# Nanobody variants against a Sphingobacteriaceae helix-turn-helix protein

Target sequence: MEDLLNVKTKNVAGNIRKIREYRDYTQDYLAAKLKISQNAYSKIELGYSKLTVDRLFQIAAILEVQVTHFLTMNHNDLIKIIAEDENRQAKAV

Starting nanobody, with both chains numbered sequentially: QVQLVETGGGLVQPGGSLKLSCAASGSKYIPNLMGWYRQAPGKQRELVATMNRYGLYISEDSVKGRFTISRDNAKNTVYLQMNSLKPEDTAVYYCNAVNARGGMREYWGQGTQVTVSS

The two are predicted to dock like this:
């Protein structure tokens, strides 16, 4: 039986990776904004390191995603919500 | 071409205040993140603060309570209100903007000098 907490941690890490890729941000870019090494950031996306609540909110701010969505949604549905929000926010002309 | 135009740097005594401003001209979209980095002599450039389109932000621990980041999305402009300035805040401050739409693009200003000395 697989550990339920380990599965949920990897799902959040996977959502983080997919949204970063959707926005075409590099791991170096995220690491720089968080003031950690790229290696430390990579471990977050792989689910190998614990995420504090503060760190999750920081990542959510950079990726412009609500924390509740990271915790509860699969990445496909999350990307749909982001795409809809981008259409509403595109005002610079 | 997106261009970042910085204003507000200068020489100030310890305990003084400055307000930096940076407008992103030529941007087709409201930048996803706008913010400030700084580079002191002999040091690597480091993040000072960055703010997303919704007003949520990250700031360096050493400036919390003293520096306030804000932005005006209608003007594509980011501000940094710097209070209680210390000599260790002396650095070149660079405006940074990031557009993710249509492929990630990161833009930098030329920098503005902030010098805190008596």
């Amino acid at each position: 039986m697989e550990d339920l907490l380990n599965v949920k941690t990897k799902n959040v890490a996977g959502n983080i990776r997919k949204i970063r890729e959707y926005r075409d941000y590099t791991q170096d870019y995220l690491a720089a904004k968080l003031k950690i090494s790229q290696n430390a950031y990579s471990k977050i996306e792989l689910g190998y390191s614990k995420l504090t609540v503060d760190r999750l909110f920081q990542i959510a701010a950079i990726l412009e995603v609500q924390v509740t969505h990271f915790l509860t949604m699969n990445h496909n549905d999350l990307i749909k919500i982001i795409a809809e929000d981008e259409n509403r926010q595109a005002k610079a002309v | 071409q997106v261009q970042l135009v910085e204003t507000g740097g200068g020489l100030v005594q310890p305990g003084g205040s400055l307000k930096l401003s940076c407008a992103a001209s030529g941007s087709k979209y409201i930048p996803n993140l706008m913010g400030w980095y700084r580079q002191a002599p002999g040091k690597q450039r480091e993040l000072v603060a960055t703010m997303n389109r919704y007003g949520l932000y990250i700031s360096e621990d050493s400036v919390k309570g003293r520096f306030t980041i804000s932005r005006d999305n209608a003007k594509n402009t980011v501000y940094l209100q710097m209070n209680s300035l210390k000599p260790e805040d002396t650095a070149v401050y660079y405006c940074n903007a990031v557009n993710a739409r249509g492929g990630m693009r990161e833009y930098w200003g030329q920098g503005t000098q902030v010098t805190v000395s008596s």

All structures and binding outcomes here are predicted from models, not measured.

## Y54F and G103D

In the starting binder, the first parent sequence, Y54 in CDR2 rests against target E64 and hydrogen-bonds to target D85, while G103 in CDR3 grazes target D24. The predicted consequence of Y54F with G103D is a large loss of binding, with no reliable pose. Removing a hydroxyl and placing an acid near D24 could each contribute.

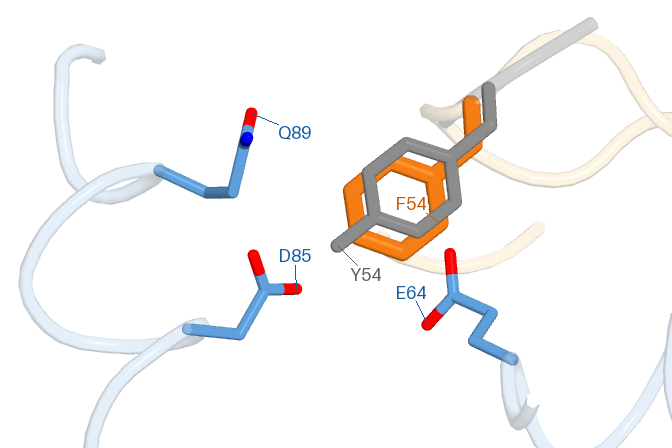
Y54F overlaid on the parent pose near target E64, D85 and Q89, with the old side chain gray, the new one orange and target residues blue. Throughout, dashed lines are the polar contacts of just the one model drawn; only those that persist from model to model count as bonds in the text.

## R53L and L56M

In CDR2, binder R53 forms salt bridges with target E64 and E86, hydrogen-bonds to E64 through its backbone and touches target Q89, although it lies near the like-charged target R23. Binder L56 only brushes target A61. R53L with L56M gives greatly weakened predicted binding and no dependable complex. Leucine cannot form salt bridges, a plausible but unisolated cause.

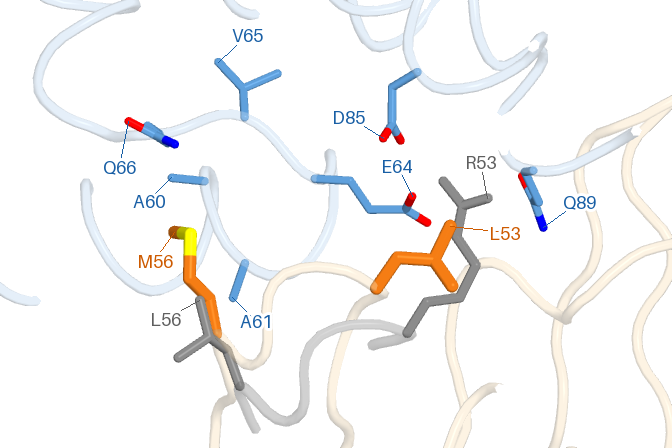
R53L and L56M beside target A61, E64 and Q89.

## K28S and M104A

Binder K28 in CDR1 scarcely reaches target V93, whereas M104 in CDR3 lies against target D24, Y25 and Y29 and makes a backbone hydrogen bond to D24. After K28S and M104A, the binder is expected to bind far more loosely. Its placement becomes uncertain, perhaps because alanine cannot cover the two tyrosines.

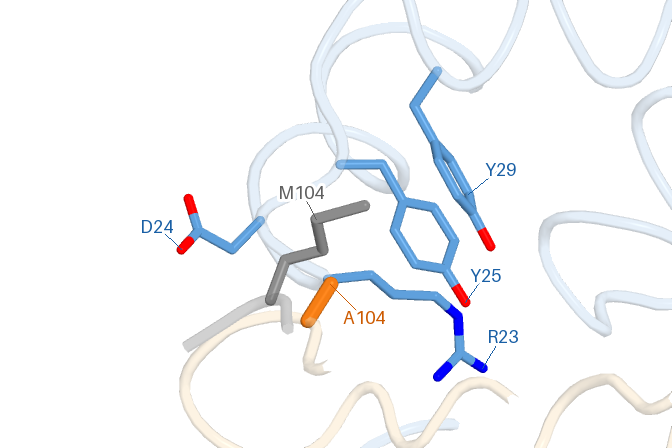
M104A with target D24, Y25 and Y29.

## Y54R

Y54R replaces the binder tyrosine that contacts target E64 and D85. If this change is made, the binder is predicted to bind much worse, without a settled orientation. Arginine might seem suited to two acids, but the site appears to prefer the shape and hydroxyl of tyrosine.

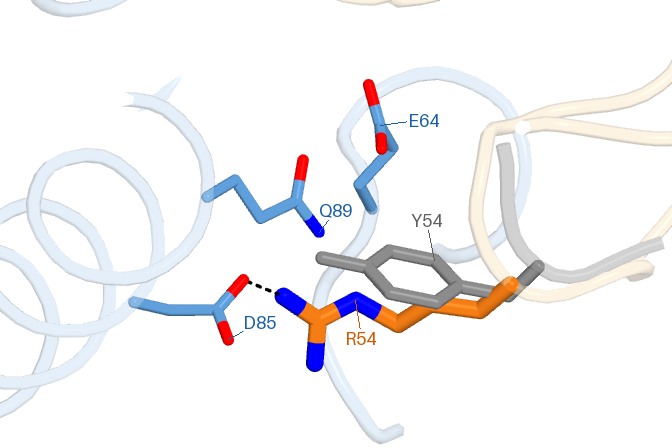
Y54R near target E64, D85 and Q89.

## R53H and A100Y

Binder R53 pairs with target E64 and E86, and A100 in CDR3 sits against target R23 and Y25. Introducing R53H and A100Y sharply lowers predicted binding and leaves no credible pose. Histidine is shorter than arginine and mostly neutral, while tyrosine may overfill the space alanine occupies.

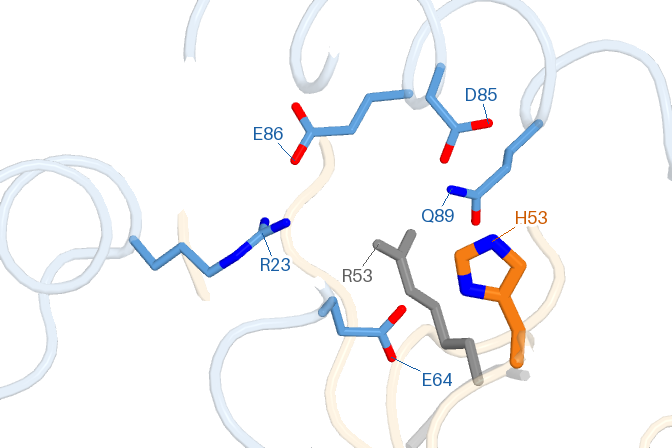
R53H among target R23, E64 and E86.

## R53S

This candidate changes only the binder arginine that bridges target E64 and E86. The modelled result of R53S is a loss of binding. Serine hydrogen-bonds to E64 but forms neither salt bridge. Binder Y29 gains contact with target A90, while binder N96, V98 and R101 lose links to target K33, Y29 and E86, respectively. The arginine's charge and reach probably outweigh any repulsion from target R23.

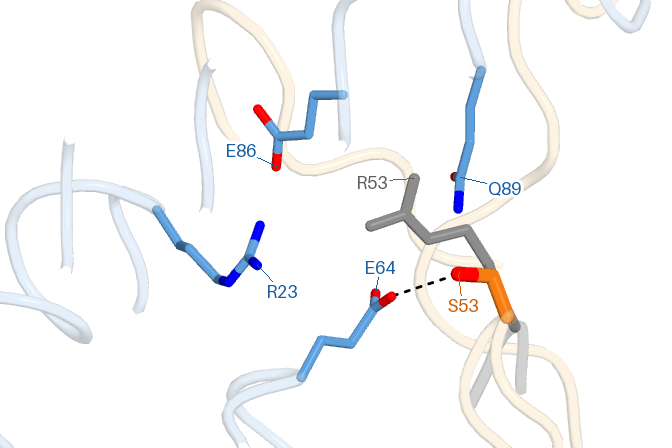
R53S with target R23, E64, E86 and Q89.

## L33Y and N52L

Binder L33 in CDR1 contacts target Y29 and I62. Binder N52 in CDR2 hydrogen-bonds to the backbone of target A61 and rests against target E64. Together, L33Y and N52L severely weaken predicted binding, and no trustworthy complex emerges. Tyrosine may crowd the hydrophobic patch, and leucine cannot supply the hydrogen bond.

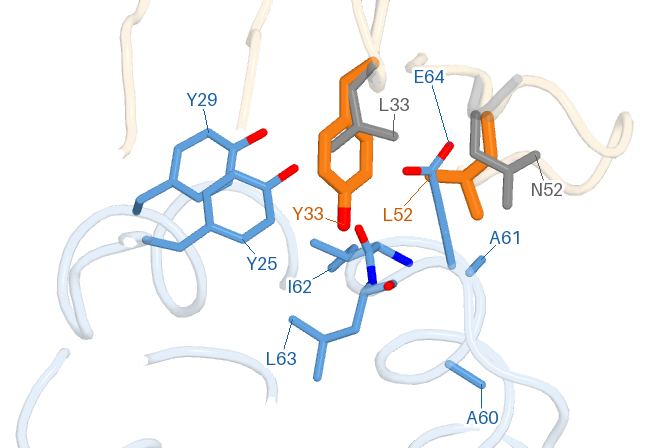
L33Y and N52L overlaid on the parent pose near target Y29, A61, I62 and E64.

## N52F and R53L

Binder N52 and R53 provide adjacent polar links to target A61, E64 and E86. After N52F and R53L, binding is expected to be far looser, with the pose unresolved. Two nonpolar side chains probably leave these polar groups without partners.

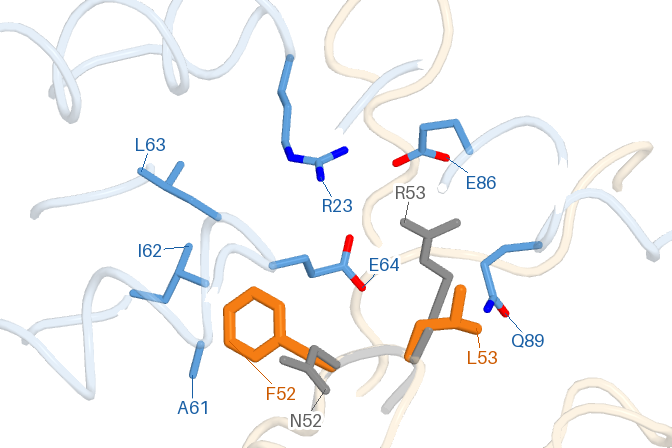
N52F and R53L overlaid on the parent pose beside target A61, E64 and E86.

## I58V

Binder I58 in CDR2 leans against target Q58 and I62. If it becomes valine, the binder is predicted to bind worse. Both contacts survive, so they do not explain the decline, though valine, one carbon smaller, may fit less snugly.

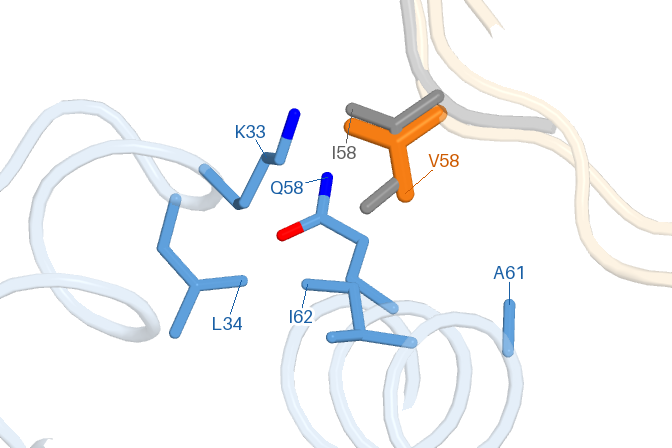
I58V against target Q58 and I62.

## L33M

Binder L33 spans target Y29 and I62. Introducing L33M raises predicted binding, and this candidate becomes the parent sequence. Methionine keeps I62 but loses Y29. Binder L47 gains contact with target K35, while binder V98 and A100 lose target Y25 and R23, respectively. A flexible, unbranched chain may seat the binder better, although the contacts give no clear explanation.

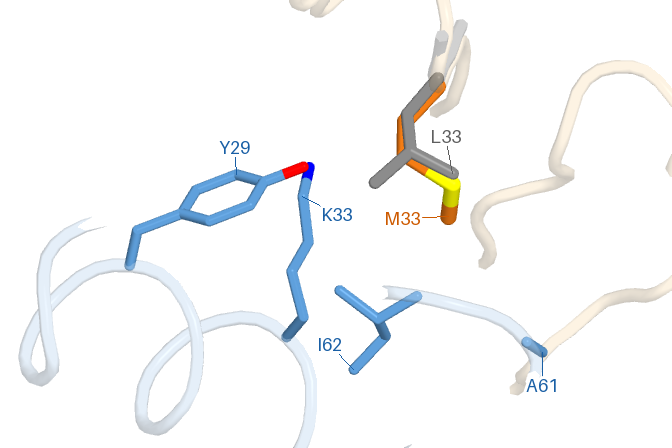
L33M near target Y29, K33 and I62.

## R53Y and Y54F

In the new parent sequence, R53 still pairs with target E64 and E86, while Y54 touches target E64 and Q89 and hydrogen-bonds to target D85. The predicted consequence of R53Y with Y54F is a large loss, with no convincing arrangement. Removing both the charge and the hydroxyl at 54 probably suits this acidic patch poorly.

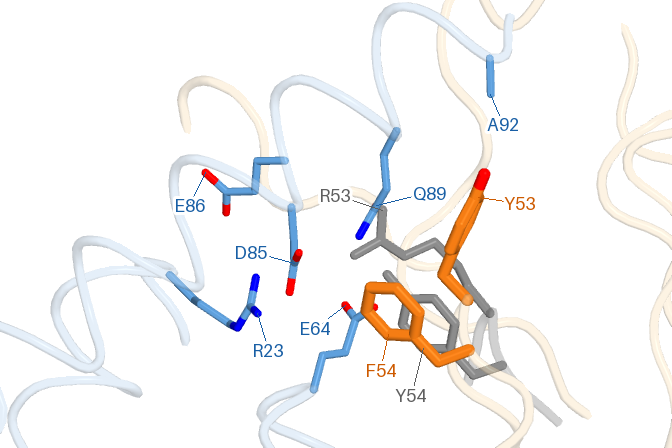
R53Y and Y54F facing target E64, D85 and E86.

## N32F and E106Y

Binder N32 in CDR1 lies against target E64 and hydrogen-bonds to it, while E106 in CDR3 skims target Y29 and K33. N32F with E106Y yields much weaker modelled binding and no reliable placement. Phenylalanine cannot donate that hydrogen bond, though either change could be responsible.

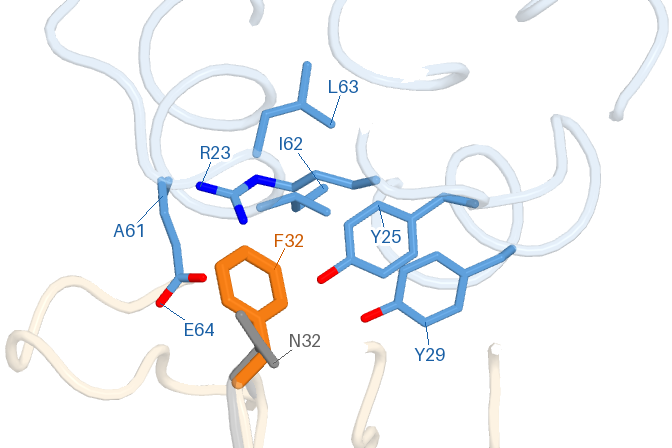
N32F overlaid on the parent pose near target Y25, I62 and E64.

## I58V and G103H

Binder I58 contacts target Q58 and I62, and G103 has only marginal contact with target D24. After I58V and G103H, the binder is expected to bind more loosely. The contacts at both positions persist. Since I58V was unfavorable alone, it may account for this result too.

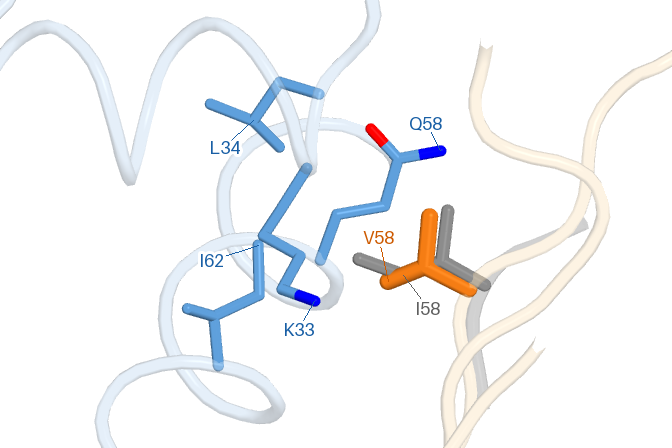
I58V beside target K33, Q58 and I62.

## N32K

N32K replaces the binder asparagine that hydrogen-bonds to target E64. If this change is made, binding is predicted to be far worse, and the pose becomes doubtful. Lysine complements the acid's charge but may be too long for a site that seems to need a compact polar group.

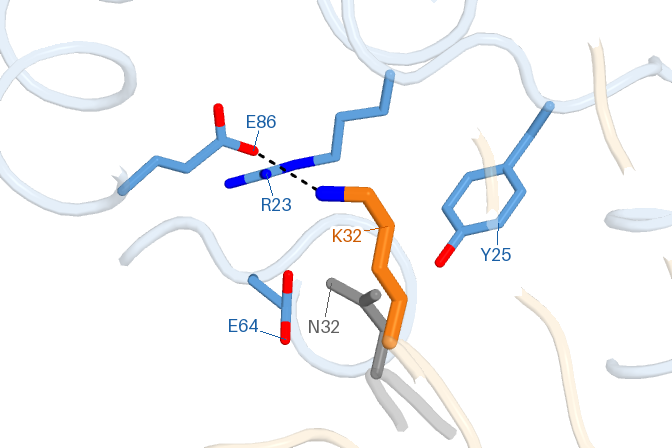
N32K near target R23, Y25, E64 and E86.

## N96D and R101G

In CDR3, binder N96 hydrogen-bonds to target K33, while R101 lightly touches target E86 and A90. Introducing N96D and R101G leaves predicted binding about the same, and the parent sequence is retained. Aspartate forms a salt bridge with K33, and glycine makes a backbone-to-backbone hydrogen bond with target R23. These may merely replace what is lost.

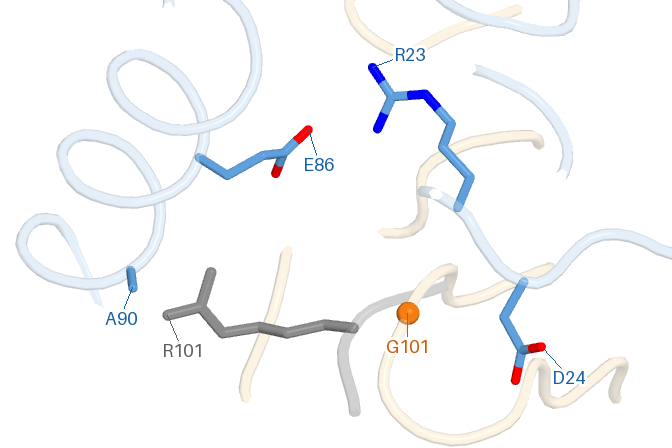
R101G with target R23, E86 and A90.

## V98A and G103K

In CDR3, binder V98 rests against target Y29, and G103 grazes target D24. The modelled result of V98A with G103K is a gain, and both changes enter the parent sequence. Alanine retains Y29, and lysine still only brushes D24. Binder R53 now presses against target E64, and binder E106 against target Y29. A smaller residue at 98 may allow closer approach, or lysine may favor the nearby acid; their effects are not separated.

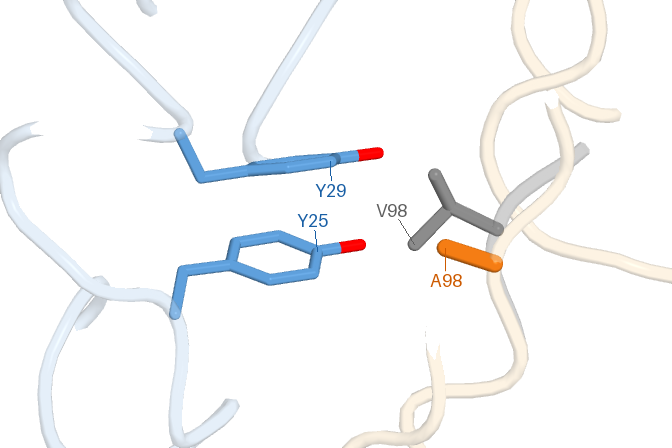
V98A beside target Y25 and Y29.

## A100S

Binder A100 sits against target R23 and Y25. With A100S, predicted binding is essentially preserved, and the change is not carried forward. Serine keeps both contacts, probably because it is similarly small, while binder Y54 loses a hydrogen bond it makes to target Q89 in the parent sequence.

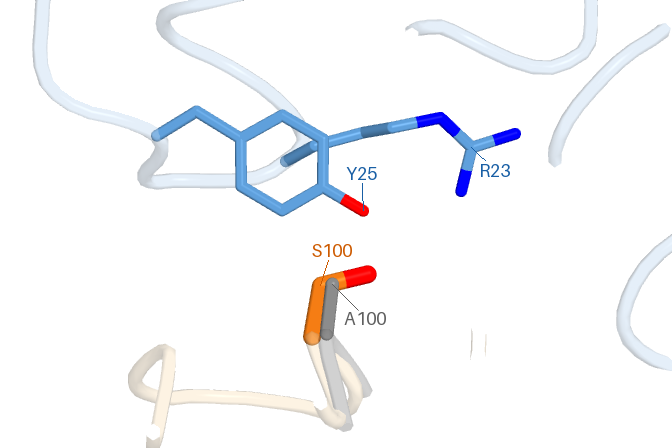
A100S against target R23 and Y25.

## T50S and L56Q

In CDR2, binder T50 contacts target K33, and L56 scarcely meets target A61. After T50S and L56Q, the binder is expected to bind more tightly, and both changes are kept. Each position retains its contact, and binder I58 now reaches K33. Binder R53 loses its close packing against target E64, and binder Y54 its hydrogen bond to target Q89. Removing a methyl may make room around K33, or glutamine may suit a largely exposed position.

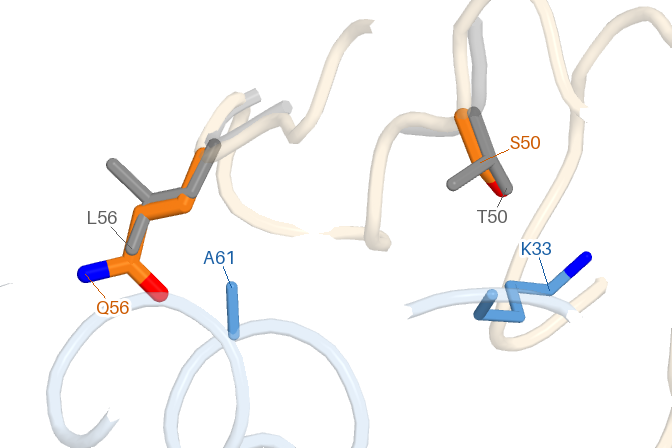
T50S and L56Q near target K33 and A61.

## The final design

The best design carries L33M, T50S, L56Q, V98A and G103K. It is predicted to bind far better than the start, through a confidently modelled interface.

Final sequence: QVQLVETGGGLVQPGGSLKLSCAASGSKYIPNMMGWYRQAPGKQRELVASMNRYGQYISEDSVKGRFTISRDNAKNTVYLQMNSLKPEDTAVYYCNAANARGKMREYWGQGTQVTVSS

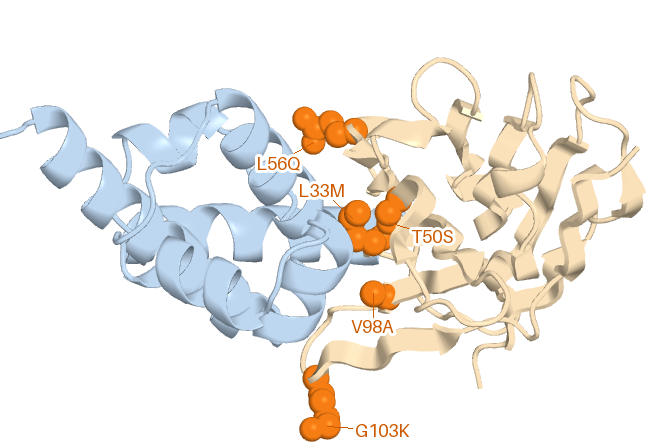
The final complex, with the target pale blue, the binder pale orange and side chains differing from the start as orange spheres.

## What the target favors

At the acidic patch of target E64, D85 and E86, the predictions favor binder N32, N52, R53 and Y54: compact hydrogen-bonding side chains, a long cation and a hydroxyl-bearing ring. Every candidate altering these positions fares worse, although only N32K, R53S and Y54R isolate a position.

Around target I62, the models favor hydrophobic binder M33 and I58. Binder M104 covers target Y25 and Y29, with small residues at 98 and 100 alongside. Target K33 takes hydrogen bonds from binder Y37 and N96, while target K35 pairs with framework E46 and E60, whose roles remain untested.

The predictions argue against shortening binder I58, replacing the polar CDR1 and CDR2 contacts with nonpolar groups, or adding positive charge merely because an acid is near. Aromatic bulk at binder positions 33 and 100 and truncation of M104 are also suspect, though seen only in paired changes. Modest adjustments around an intact polar network fare best in these models.